The target is the RNA polymerase sigma factor of Teredinibacter turnerae.

Target sequence: MEQWLVFRAGALILAEKLIADKSEAQDIVQEALVKAGKARKIPDGEESSRAWFFTIVHNLCIDTLRVRHRLKYDSTISMDREVCRNCGPQETLEKRQQADQLRQAIAQLSLEHREIIALKDMLDFNYSQVGQILGLTPGTVMSRLHRARTQLREHFLTIGGRL

Starting minibinder: MRNLMREFLKFLDEQGEDKAEEDVEMFLVNVLKVEDQDEDLSENEISEKVLDLLLEDIERSIKDESFIENFKKFYSDSLKKIKSQ

In silico complex, binder last:
Amino acid sequence: MEQWLVFRAGALILAEKLIADKSEAQDIVQEALVKAGKARKIPDGEESSRAWFFTIVHNLCIDTLRVRHRLKYDSTISMDREVCRNCGPQETLEKRQQADQLRQAIAQLSLEHREIIALKDMLDFNYSQVGQILGLTPGTVMSRLHRARTQLREHFLTIGGRL
Amino acid sequence: MRNLMREFLKFLDEQGEDKAEEDVEMFLVNVLKVEDQDEDLSENEISEKVLDLLLEDIERSIKDESFIENFKKFYSDSLKKIKSQ
Repeated sequence: MEQWLVFRAGALILAEKLIADKSEAQDIVQEALVKAGKARKIPDGEESSRAWFFTIVHNLCIDTLRVRHRLKYDSTISMDREVCRNCGPQETLEKRQQADQLRQAIAQLSLEHREIIALKDMLDFNYSQVGQILGLTPGTVMSRLHRARTQLREHFLTIGGRL
Repeated sequence: MRNLMREFLKFLDEQGEDKAEEDVEMFLVNVLKVEDQDEDLSENEISEKVLDLLLEDIERSIKDESFIENFKKFYSDSLKKIKSQ
């Protein structure tokens, strides 16, 4: 089995939070898998190689966003409307609706806040790894994450999320 | 503990789930709910409460007996790791 396929789900999460277009996010993750598969030097250990792989994913996302900006082609942030399918009881539908509300609240965040929430709170990287991936000092990671979490909670509640 | 979300991602990948994003988002909603109820909880206490909420959600809503059985194993293994720390 290819070493990197175990990280595909997490990579899609990061790419989708940074790129509005799901098809484009999937293309970015596929490109990251190809790049990682061709790499000649790979960090030792699962934790180091995981952080290294997600640095590739993040950089490809940033490169894509940079190209859009340079072309003055504003992509409207447009979350796909996902209809809950195969839902069971009413409570399951409510939980899917709350997940949708969180997704919308994350979409309201700045890019800098979206990426740090995705890396820390959805992908469970530690502060050092987040700093490595984003090119930030530990102090910046901690302060930005605090502000990002505050904004996320406020957006979630404003959209109608319940805590 | 701090690895719970990552272990959940591994679990979801092993189940072949297409919508891991939604399940991770549900997990994070449960974290926010637990944190909002009691600011003094340790990370281990938060993890335990989040696991209990997930188990409740899965037992009430999912009909796939194999998925439920696999999640119960994940639940038990995760709880054991939390208690051993």

Every structure and every effect on binding here is a computational prediction, presumably reasonable but never measured.

## Mutant 1

What happens when K19D and R60E turn two positive binder residues negative?

Result: The pair is predicted to be beneficial. Loop residue Asp19 gains a salt bridge to target Lys22, where Lys19 had no steady partner. In helix 3, Arg60 rested against target Glu91, whereas Glu60 pairs with target Lys95. Either charge match may help, and this mutant becomes the parent.

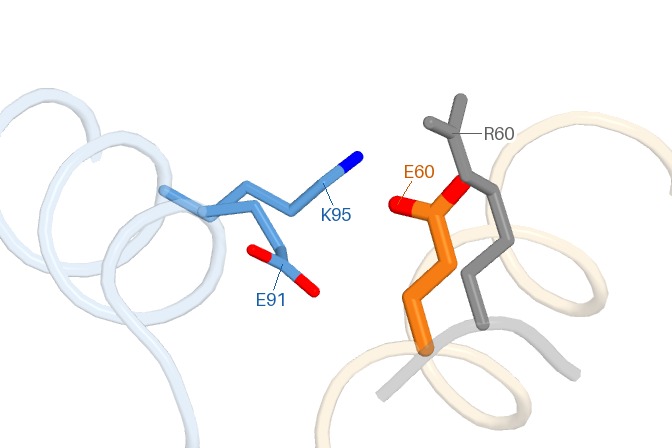
R60E, with the old side chain gray, the new one orange, and target Glu91 and Lys95 blue. These views use one predicted model apiece and draw its polar contacts as dashes; the text goes by what most predictions agree on, which may be fewer bonds.

## Mutant 2

How does the binder fare with M5R, D13N, D19N and D57S?

Result: By the model, it is less likely to bind. In helix 1, Arg5 pairs with target Asp124 and Asn13 hydrogen-bonds to the target backbone. However, binder position 19 loses its salt bridge to target Lys22, and positions 57 and 60 lose theirs to target Lys95. These losses may outweigh the gains.

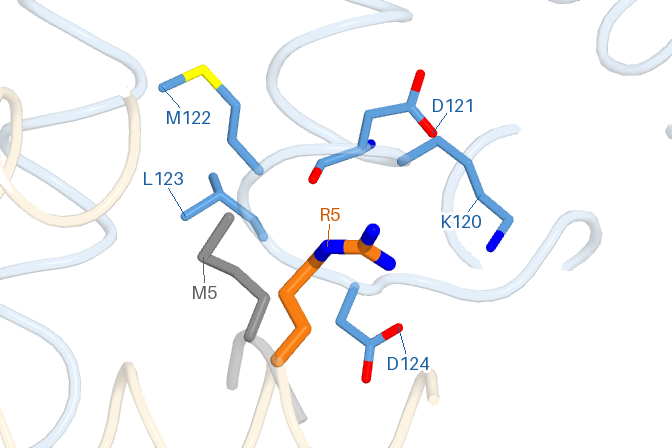
M5R beside target Asp121, Met122 and Asp124.

## Mutant 3

What do M5G, E22R, V29R and D36L do together?

Result: They are predicted to be strongly deleterious, leaving no reliable placement of the binder. In the parent's helix 2, Glu22 pairs with target Arg96, and Val29 nestles against target Leu102 and Phe156. Arginine plausibly suits neither setting, though no single mutation can be blamed.

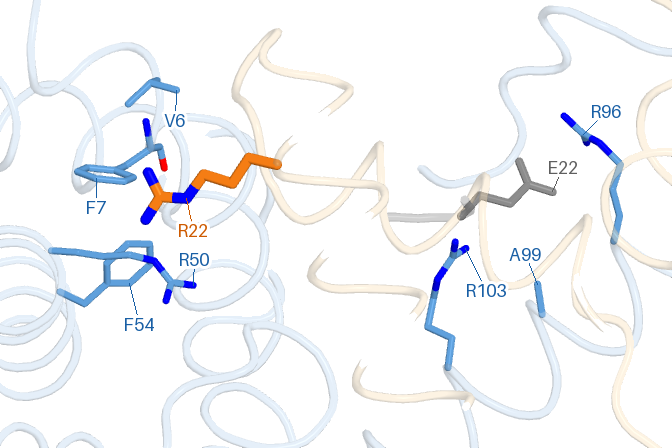
E22R overlaid on the parent's pose, near target Arg96 and Arg103.

## Mutant 4

Do the charge-preserving mutations K10R and E17D matter?

Result: The prediction is neutral, so the parent stays. Arg10 in helix 1 keeps the lysine's salt bridge to target Glu46, and the binder's loop residue Glu17 had little contact to lose.

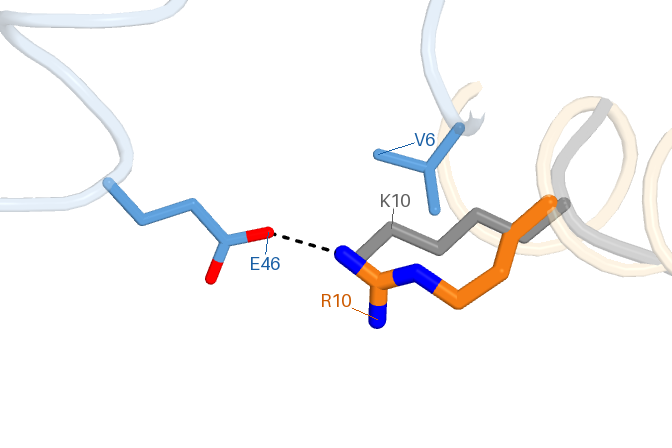
K10R with target Val6 and Glu46.

## Mutant 5

What follows from combining D13N with M26Y?

Result: Binding becomes much less likely, and the model finds no convincing complex. The parent's Asp13 only grazes the target, while Met26 in helix 2 lies against target Lys95 and Ala99. A rigid ring may fit there less easily than flexible methionine, but the two mutations are not separated.

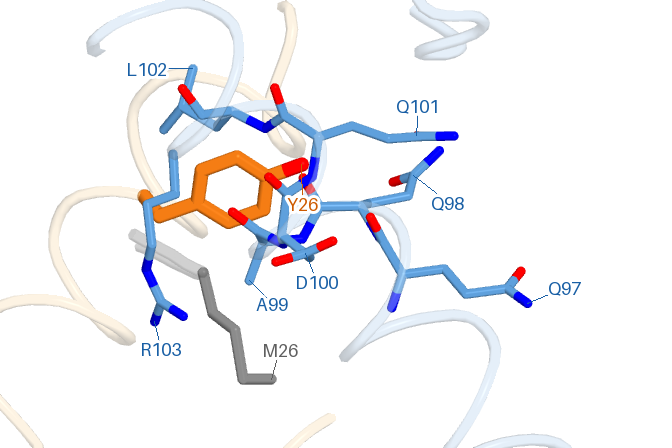
M26Y superimposed on the parent's pose, beside target Gln98, Ala99 and Leu102.

## Mutant 6

How does helix 2 respond to E21L and E25D?

Result: The predicted effect is strongly deleterious. Leu21 contacts target Ile13 but gives up salt bridges to target Lys17, Lys22 and Arg103. Binder Asp25 keeps the glutamate's salt bridges yet no longer lies against Arg103. Its shorter reach, the leucine's shape, or both could be responsible.

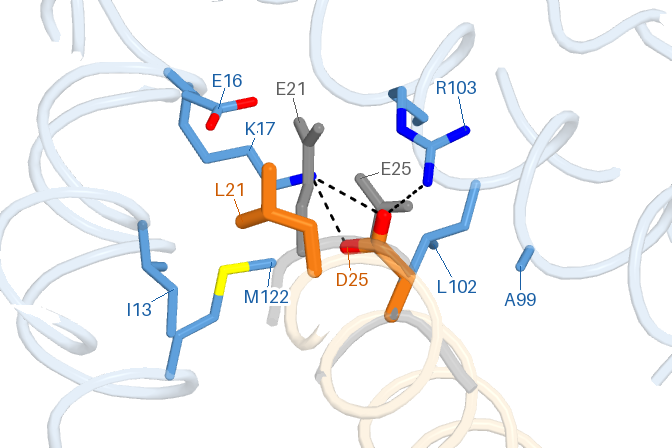
E21L and E25D among target Ile13, Glu16, Lys17 and Arg103.

## Mutant 7

Where do K10P and D19Y take the design?

Result: This mutant is far less likely to bind, by the model. Both binder positions lose salt bridges, to target Glu46 and Lys22 respectively, and Tyr19 settles against target Ala9 instead. Proline, lacking a backbone amide hydrogen, may also disturb helix 1.

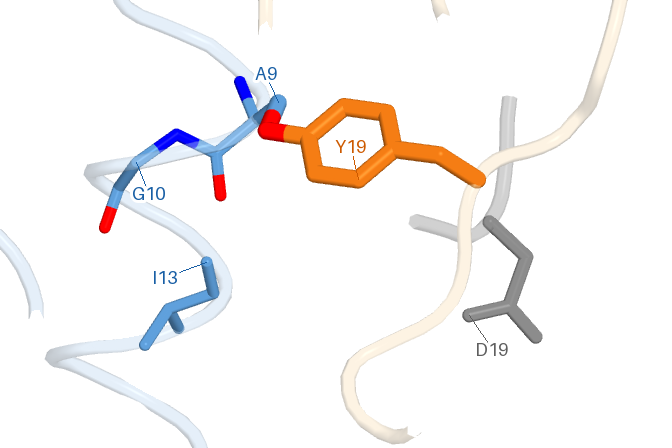
D19Y near target Ala9, Gly10 and Ile13, with the parent overlaid on the new pose.

## Mutant 8

What should we expect from D13N, A20P, E21A and D57S?

Result: The set is predicted to be beneficial. The binder shifts, and Asn13 hydrogen-bonds to the backbone of target Leu5, Val6, Arg8 and Ala9. Its amide can donate hydrogen bonds, as the aspartate's carboxylate could not.

Near the start of helix 2, where proline is usually tolerated, Pro20 turns a glancing contact into packing against target Ala9, Leu12 and Ile13. Binder Ala21 surrenders its salt bridges but meets Ile13 and removes a like charge beside target Glu16. Binder Ser57 loses the bridge to target Lys95. A closer fit around target Ala9 and Ile13 may explain the gain, and all four mutations pass into the new parent.

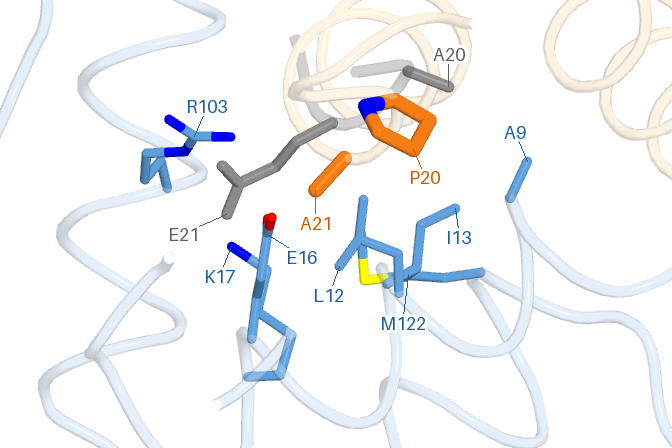
A20P and E21A with target Ala9, Leu12, Ile13 and Glu16.

## Mutant 9

Do M5R and D36E change this parent's prospects?

Result: They are predicted to be neutral and are not kept. Binder Arg5 hydrogen-bonds to the backbone of target Asp121, which methionine only brushed, and Glu36 in helix 2 adds a salt bridge to target Arg153. The added contacts bring no evident advantage.

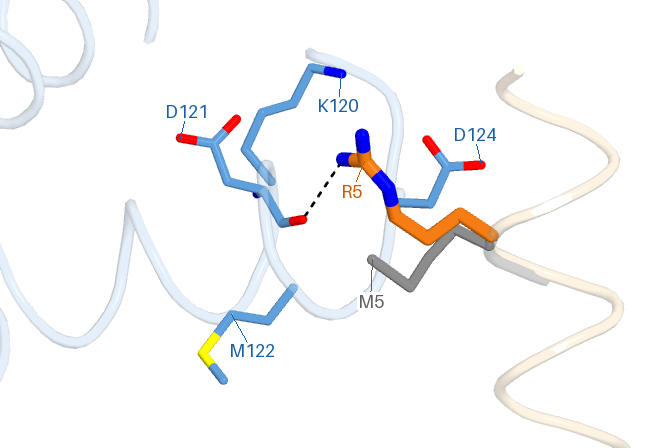
M5R near target Asp121 and Asp124.

## Mutant 10

What about L32M in helix 2, with D38F in the following loop?

Result: The model makes binding much less likely. Met32 touches target Leu163 as leucine did, and binder position 38 has no steady partner before or after. These local contacts do not explain the drop, although elsewhere binder Asp19 and Ala21 lose their hold on target Arg103 and Ile13.

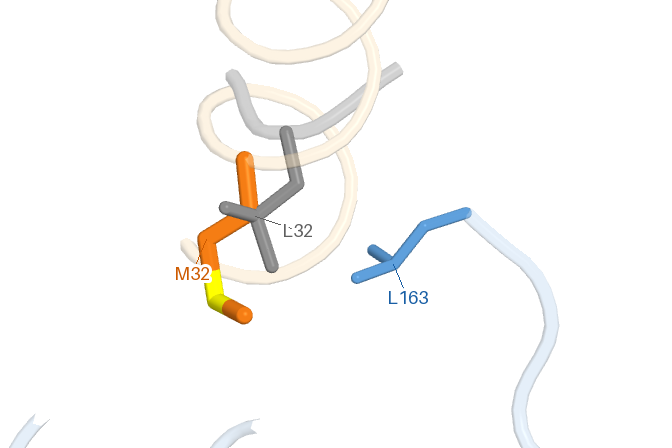
L32M beside target Leu163.

## Mutant 11

What if the reversions N13D and A21E accompany E56K and I62P?

Result: This combination is predicted to be deleterious. Binder Asp13 retains backbone hydrogen bonding only with target Ala9. Binder Glu21 regains its salt bridges but again sits near target Glu16, and Lys56 forfeits the bridge to target Lys95. Binder position 62 remains marginal. Lost hydrogen bonds and poorer charge matching are plausible causes.

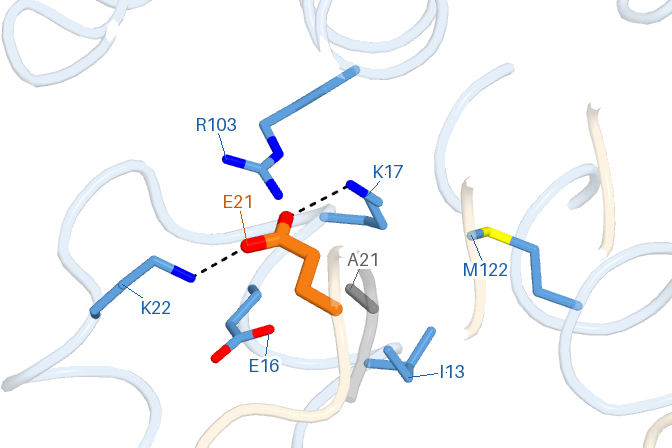
A21E among target Glu16, Lys17, Lys22 and Arg103.

## Mutant 12

How do L9G, A21H, L28I and L32M play out?

Result: Predicted binding falls sharply. Binder His21 hydrogen-bonds to target Glu16, and Ile28 and Met32 keep hydrophobic partners, but Gly9 loses the leucine's contact with target Leu123. The binder shifts, and its Asn13 lets go of target Leu5 and Val6. Flexible glycine may be loosening helix 1.

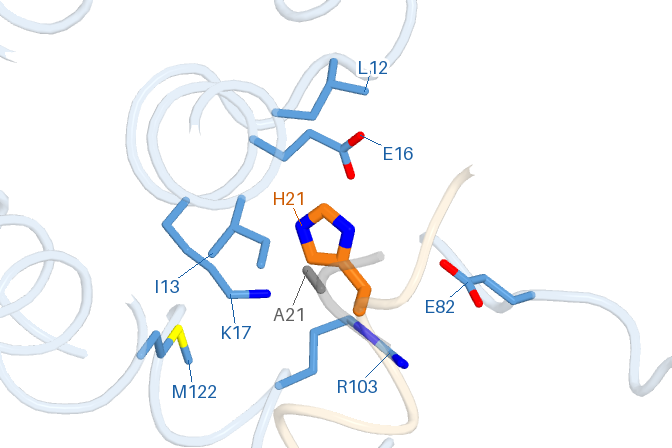
A21H with target Ile13, Glu16 and Lys17.

## Mutant 13

What happens when M5R is paired with M26Y?

Result: A strongly deleterious effect is predicted. Binder Arg5 bridges to target Asp124, and Tyr26 leans on target Lys95, where Met26 only skimmed target Ala99. Yet the binder moves, and its Arg6 and Asn13 lose contacts. Tyrosine is the likelier cause, since both mutants carrying it fare very poorly, whereas M5R also appears in a neutral one.

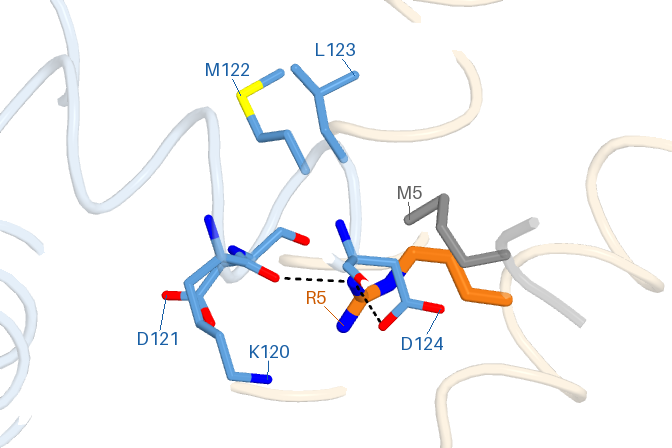
M5R alongside target Lys120, Asp121 and Asp124.

## Mutant 14

What is the effect of D19W, A21I, V24W and I62H?

Result: The mutant is far less likely to bind, by the model, which cannot place it with confidence. The parent's Ala21 and Val24 sit against target Ile13, so larger side chains may crowd that surface. Tryptophan also cannot replace the salt bridge from binder Asp19 to target Arg103.

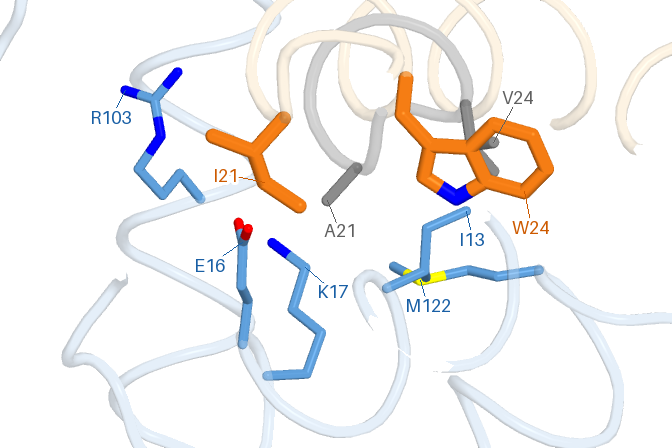
A21I and V24W laid over the parent's pose, near target Ile13 and Met122.

## Mutant 15

How do R6N, D19N, L32I and E56L compare with the parent?

Result: They are predicted to be deleterious. Binder positions 6, 19 and 56 lose salt bridges to target Glu47, Arg103 and Lys95, respectively, and Ile32 scarcely reaches target Leu163. A new hydrogen bond from binder Asn6 to target Asp124 apparently does not compensate.

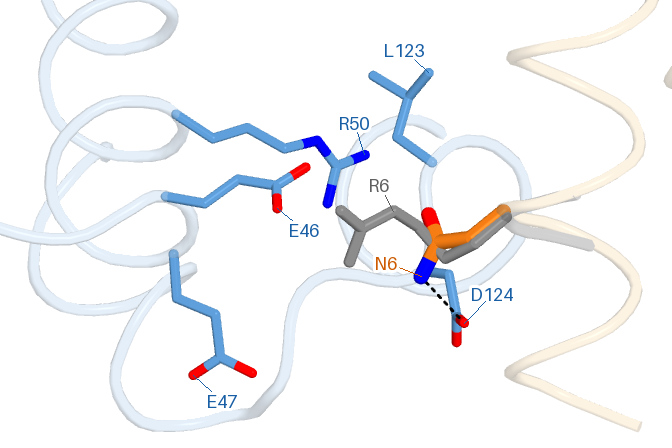
R6N with target Glu47, Arg50 and Asp124.

## What the target wants

The best design is mutant 8, which carries D13N, K19D, A20P, E21A, D57S and R60E. Its interface is modelled with confidence, and it is predicted to be far more likely to bind than the start.

Final sequence: MRNLMREFLKFLNEQGEDDPAEDVEMFLVNVLKVEDQDEDLSENEISEKVLDLLLESIEESIKDESFIENFKKFYSDSLKKIKSQ

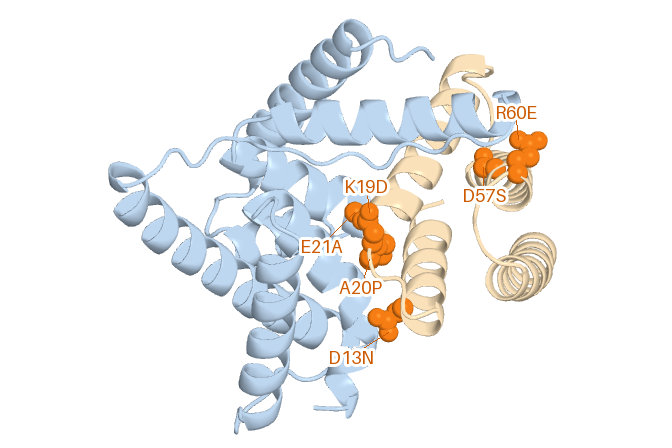
The final complex, with the target pale blue, the binder pale orange, and side chains that differ from the start as orange spheres.

Because the mutations come in groups, preferences at single positions are inferences. In helix 1, the predictions favor Arg6 opposite target Glu47, Leu9 against target Leu123, and Asn13 to hydrogen-bond with the target backbone.

In helix 2, they favor compact nonpolar residues, Pro20, Ala21 and Val24, around target Ile13. Binder Glu25 reaches target Lys17 and Arg103, while the binder's aliphatic Leu28, Val29 and Leu32 cover target Leu102 and Leu163. Acids are favored at binder position 19, facing target Arg103, and at 56 and 60, facing target Lys95.

The predictions disfavor combinations that strip away these acids, put glycine or proline in the middle of helix 1, place aromatic rings at binder positions 19, 24 or 26, or bring arginine to 22 and 29.